Shaping a helical minibinder against a BrnT family toxin

A phenylalanine on a helix of the target, beside the hydrophobic side chains of a beta sheet, is the landmark of this site. The target is a BrnT family toxin from a Candidatus Aminicenantes bacterium, and the binder is a 92-residue miniprotein. Every structure and every effect on binding here comes from a model's predictions, and none is measured.

Target sequence: MKKVRFEWNKRKDLANFRNHGVAFDEAKTVFYDENAIEFYDEDHSLKEVRFLMIGLSSKLRILLVSYTVMEGKDEDIIRIISCRKATKNEQKIYFERLI

Starting binder: NNKFELEEDFTEEDFSELLEEIFREYEKQKEELRKQIREVERELERKDISKEERKELEKKLEELRVKLFLVRRKETKEGRELLKAYLEAQKQ

The starting design is the current lead until a variant beats it. Swaps are always in the binder, whose second helix makes most of the contacts.

The first variant has proline in place of Phe69 and is predicted to diminish binding sharply. The original ring nestles among the target's Phe31, Met53, Tyr67 and Ile78, whereas the variant has no reliable docked position. Proline probably both empties this pocket and distorts the helix.

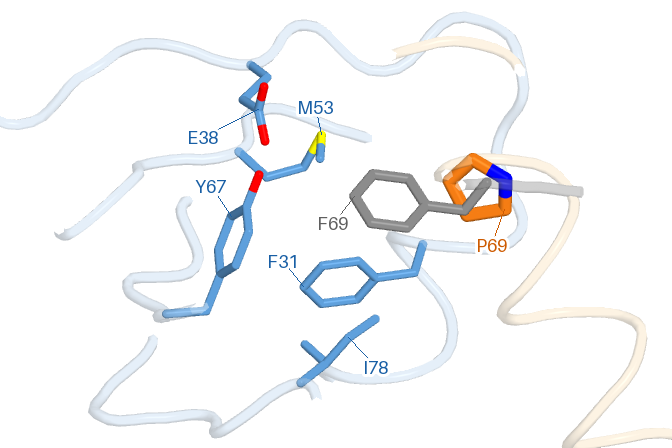
Proline replacing Phe69, overlaid on the earlier pose near target Phe31, Met53, Tyr67 and Ile78, with the old side chain gray, the new one orange and target residues blue. In every panel, a dashed line is a polar contact in that particular model; the description keeps to bonds found in a majority of the models.

With glutamine in place of both Glu31 and Arg65, the design is expected to be a much weaker binder. The model cannot place it with confidence. Glu31 has no lasting target contact, while Arg65 lies against the target's Tyr32, so the arginine is the likelier loss.

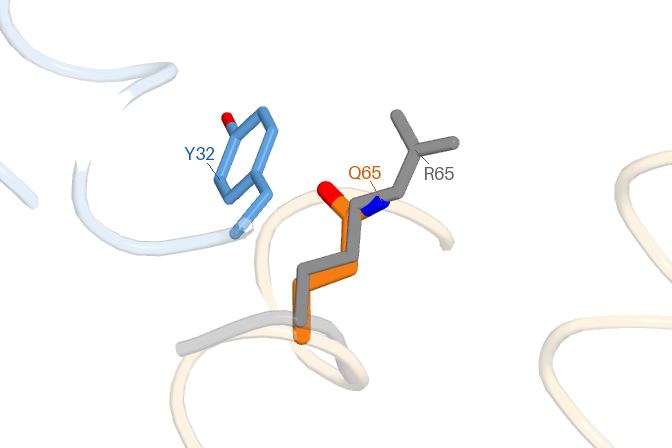
Glutamine replacing Arg65, overlaid beside target Tyr32.

Next come aspartate in place of Glu63, leucine in place of Phe69, alanine in place of Arg72 and histidine in place of Arg73. The set is far inferior by the score, and its placement is uncertain. In the lead, Arg72 hydrogen-bonds to the backbone of target Asp33, and Arg73 pairs with target Glu38 and Glu71. Both change along with the pocket ring, so no single swap can be blamed.

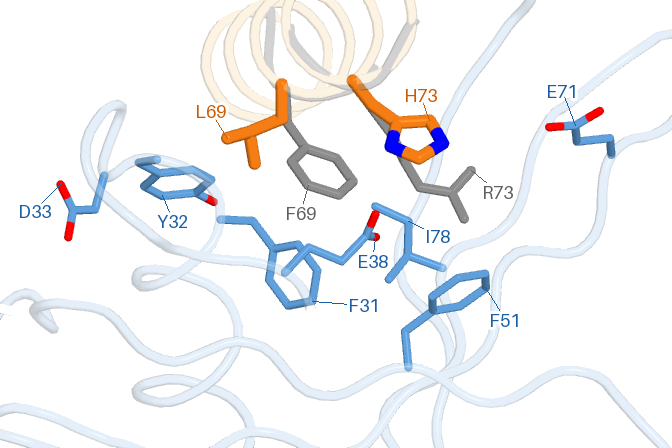
Leucine at 69 and histidine at 73, overlaid near target Phe31, Glu38, Phe51 and Glu71.

Lysine in place of Arg34, aspartate in place of both Glu62 and Arg72, and isoleucine in place of Val66 are together predicted to destabilize the complex greatly. No dependable arrangement emerges. One plausible cause is that Asp72 puts negative charge where arginine lay against the target's Glu34.

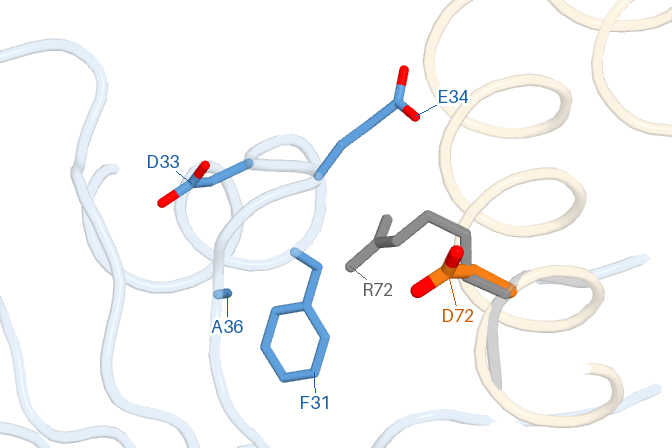
Aspartate replacing Arg72, overlaid near target Asp33 and Glu34.

A variant with lysine in place of Arg65 and histidine in place of Phe69 is expected to bind far more weakly. Its docking is again uncertain. Histidine is smaller and more polar than phenylalanine and may suit the greasy pocket poorly, though lysine may also lie less well against the target's Tyr32.

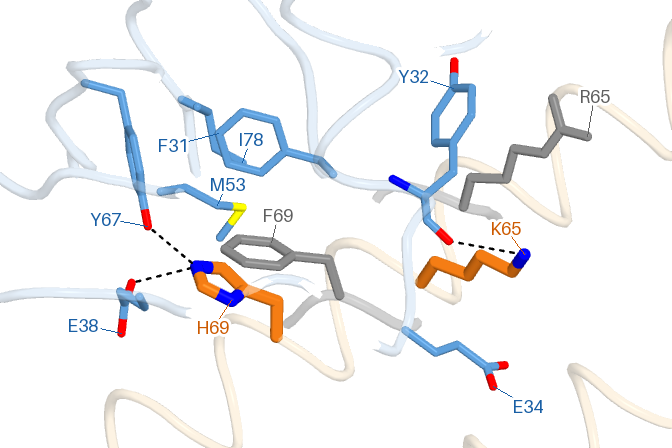
Histidine at 69 and lysine at 65, with target Phe31, Tyr32, Met53 and Tyr67.

Tyrosine in place of Glu62, Phe69 and Arg73, plus alanine in place of Glu63, is also far inferior by the score. The model settles on no clear complex. The swaps remove salt bridges to the target's Lys28, Glu38 and Glu71 and add a hydroxyl to the pocket ring, and any of these could matter.

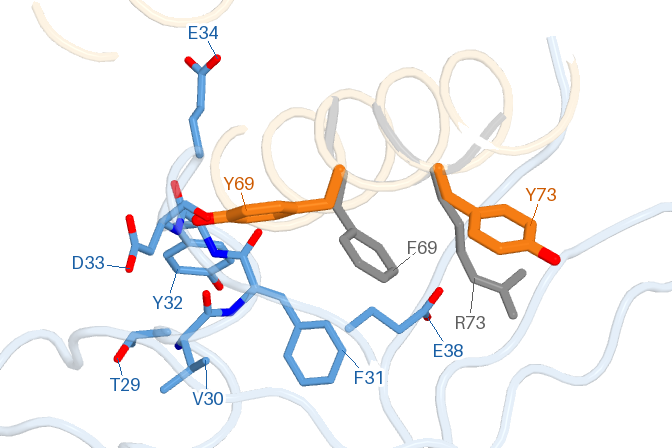
Tyrosines at 69 and 73, overlaid near target Phe31, Tyr32 and Glu38.

Leucine in place of Val66 is predicted to boost binding, and this variant becomes the current lead. Leucine keeps valine's contacts with the target's Val4, Phe6 and Ile78 and also reaches Arg5. It probably covers the strand more fully, and it is better suited to a helix.

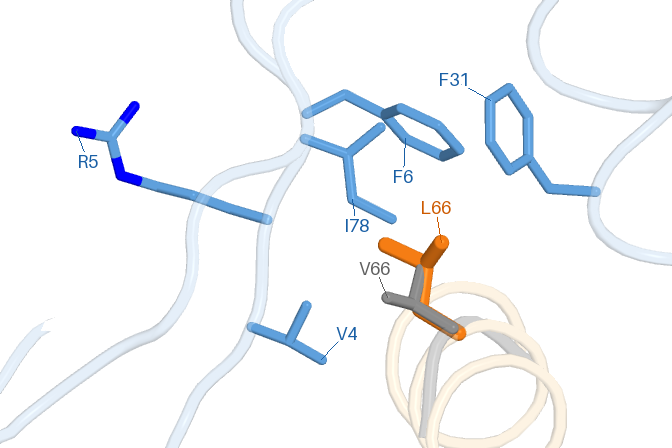
Leucine replacing Val66, with target Val4, Arg5, Phe6 and Ile78.

Lysine in place of Glu62 is predicted to diminish binding severely. In this lead the glutamate touches the target's Phe6 and forms a salt bridge with its Lys28. Reversing the charge presumably turns attraction into repulsion, and the model loses confidence in the docking.

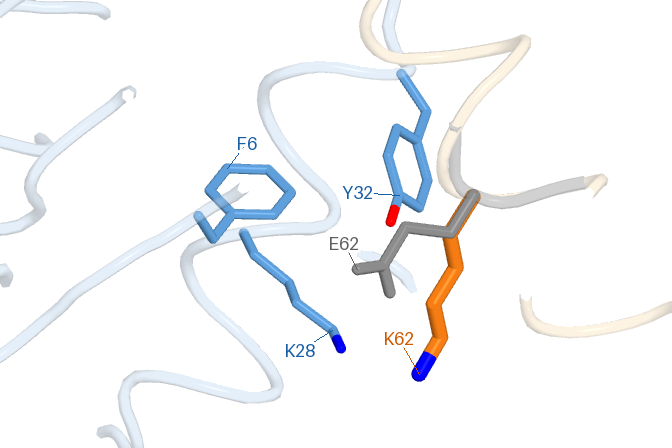
Lysine replacing Glu62, overlaid near target Phe6, Lys28 and Tyr32.

Putting methionine in place of Leu66 gives what is expected to be a much weaker binder. No trustworthy pose remains. The flexible, unbranched chain may fit the target's Val4, Phe6 and Ile78 less snugly, but the contacts do not explain so large a drop.

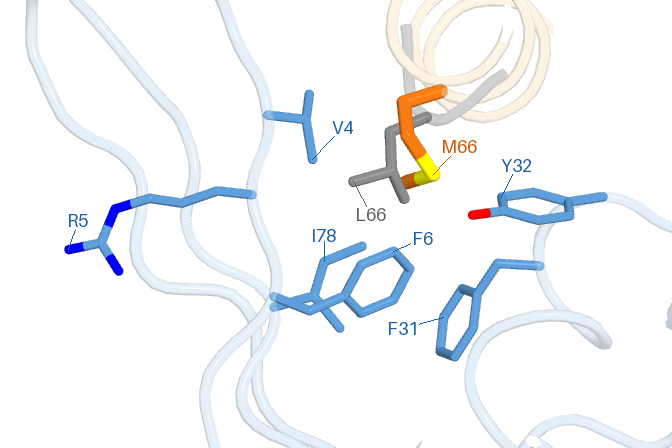
Methionine replacing Leu66, with target Val4, Phe6 and Ile78.

On its own, histidine in place of Arg73 is predicted to stabilize the complex, and it is carried forward. It trades a salt bridge with the target's Glu38 for a hydrogen bond, while staying against Phe51 and Val69. A compact ring may suit this partly hydrophobic spot. Elsewhere, the binder's Arg38 takes over from its Arg34 in pairing with target Glu34, and the binder's Glu62 leaves target Phe6 and Lys28 for Tyr32.

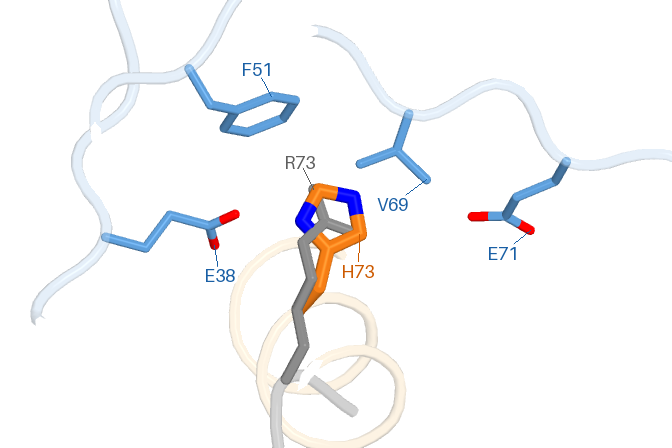
Histidine replacing Arg73, with target Glu38, Phe51, Val69 and Glu71.

Leucine in place of Thr76 with histidine in place of Arg80 is superior by the score and becomes the current lead. Threonine only grazes the target's Glu38, whereas leucine lies against Glu38, Phe39 and Phe51. His80 stays on target Tyr40 but gives up arginine's salt bridge to Glu42. The added hydrophobic contact is the likelier source of the gain, though neither swap is tested alone.

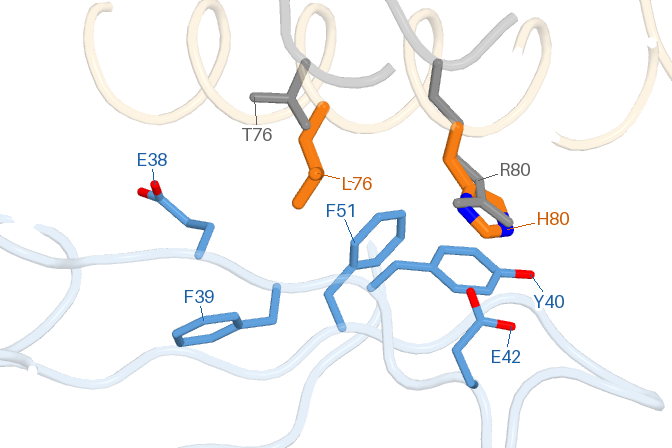
Leucine at 76 and histidine at 80, with target Glu38, Phe39, Tyr40, Glu42 and Phe51.

Alanine in place of Arg42 with lysine in place of Glu62 leaves predicted binding about the same, so the lead stands. Binder position 42 has no regular target contact, and Lys62 rests on the target's Tyr32 as glutamate does. The charge reversal is probably tolerated now because this lead has already lost the salt bridge to target Lys28.

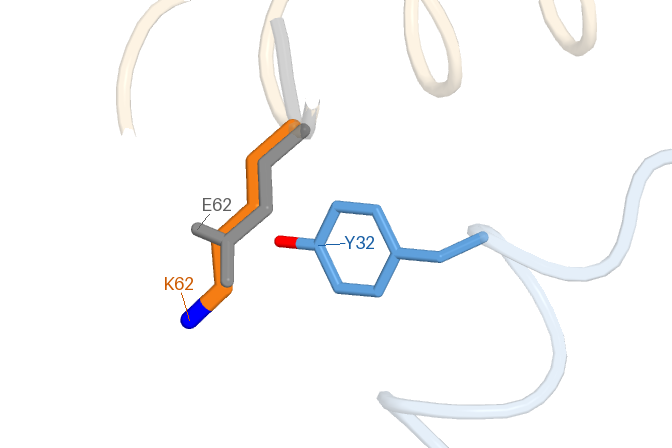
Lysine replacing Glu62 beside target Tyr32.

Serine in place of Glu62, methionine in place of Lys67, asparagine in place of Leu70 and tryptophan in place of Arg72 are predicted to destabilize the complex badly. The binder finds no convincing position. Asparagine brings a polar group to the target's Val4, and tryptophan cannot keep Arg72's current salt bridge with target Glu38. Either might contribute.

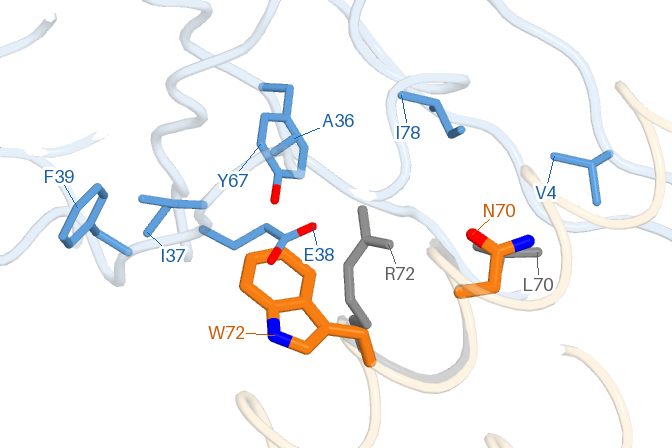
Tryptophan at 72 and asparagine at 70, overlaid near target Val4, Glu38 and Ile78.

Glutamate in place of Leu76 and glycine in place of Lys77 yield a design expected to be a far weaker binder. The binder shifts, both positions lose the target's Phe51, and the new glutamate only brushes target Glu38. Lost hydrophobic cover, like charges and a helix loosened by glycine are all plausible reasons.

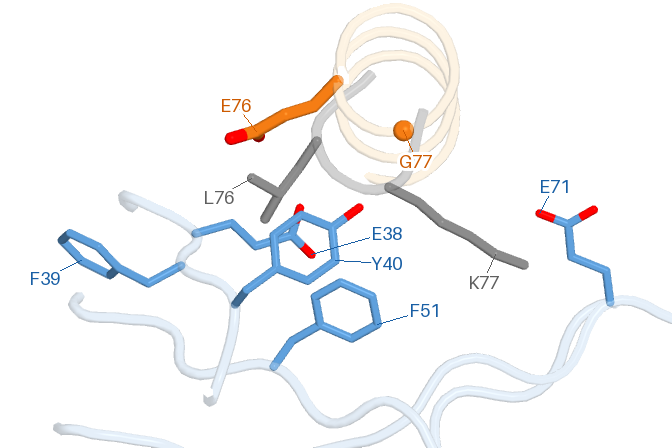
Glutamate at 76 and glycine at 77, with target Glu38, Phe39 and Phe51.

Tyrosine in place of both Ile37 and Leu70 is far inferior by the score. Tyr70 leaves the target's Val4 for Val69 and Asp76 and hydrogen-bonds to Glu71 and Asp76. Meanwhile, binder positions 37 and 38 both lose hold of target Glu34. The new hydrogen bonds apparently do not repay these losses.

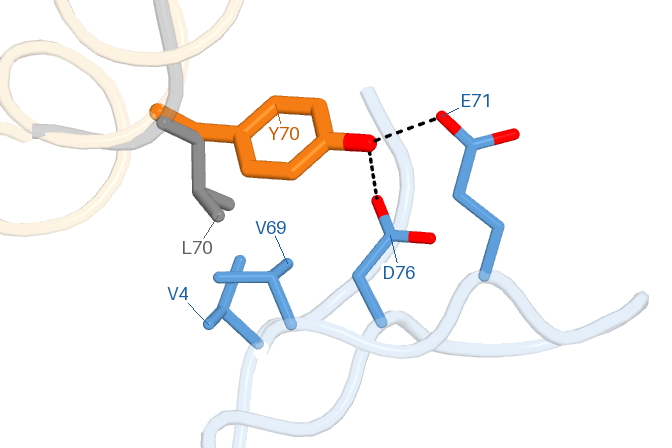
Tyrosine replacing Leu70, with target Val4, Val69, Glu71 and Asp76.

Alanine in place of Glu17, lysine in place of Glu62, phenylalanine in place of Leu70 and tryptophan in place of Tyr86 are together predicted to boost binding, and all are kept. Phe70 retains the target's Val4 and adds Val69, Asp76 and Ile78, while the binder's Arg72 returns to the backbone of target Asp33. Binder positions 17 and 86 make no consistent target contact, and Lys62 stays on target Tyr32. That makes Phe70 the likeliest contributor, although it is not isolated.

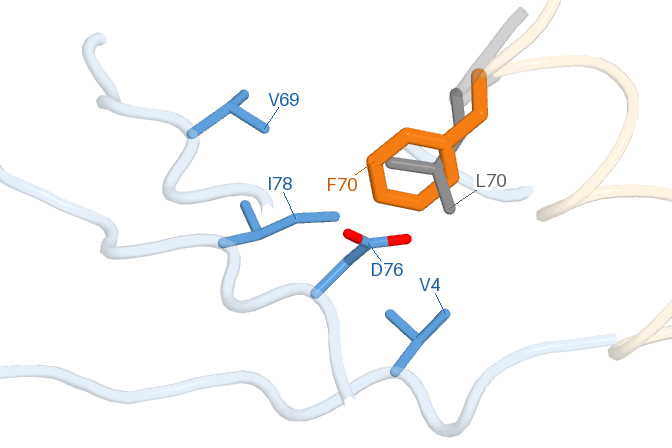
Phenylalanine replacing Leu70, with target Val4, Val69, Asp76 and Ile78.

This last variant is the best overall, with a confidently modelled interface, and is expected to be a much stronger binder than the start. It carries Ala17, Lys62, Leu66, Phe70, His73, Leu76, His80 and Trp86.

Final binder: NNKFELEEDFTEEDFSALLEEIFREYEKQKEELRKQIREVERELERKDISKEERKELEKKLKELRLKLFFVRHKELKEGHELLKAWLEAQKQ

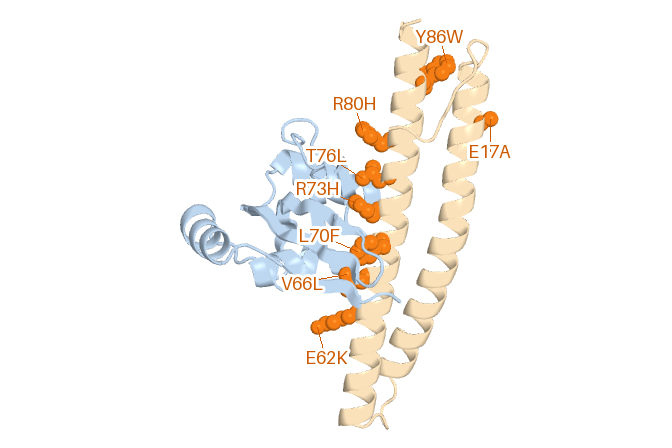
The final complex, with the target pale blue, the binder pale orange and side chains that differ from the start as orange spheres.

For this target, the predictions favor a helix with a hydrophobic face. On the binder, that means phenylalanine at 69 in the pocket by target Phe31, leucine at 66 over target Val4 and Phe6, and probably phenylalanine at 70 and leucine at 76 along the sheet. Around that core they favor histidine at 73 by target Glu38 and Phe51, and keeping the arginines at 65 and 72 near target Tyr32, Asp33 and Glu34, although those arginines are only ever changed alongside other residues. They argue against proline at 69, methionine at 66, and lysine at 62 while that position pairs with target Lys28. More tentatively, they disfavor polar side chains at 69 and 70, acidic ones at 72 and 76, and glycine in the contact helix.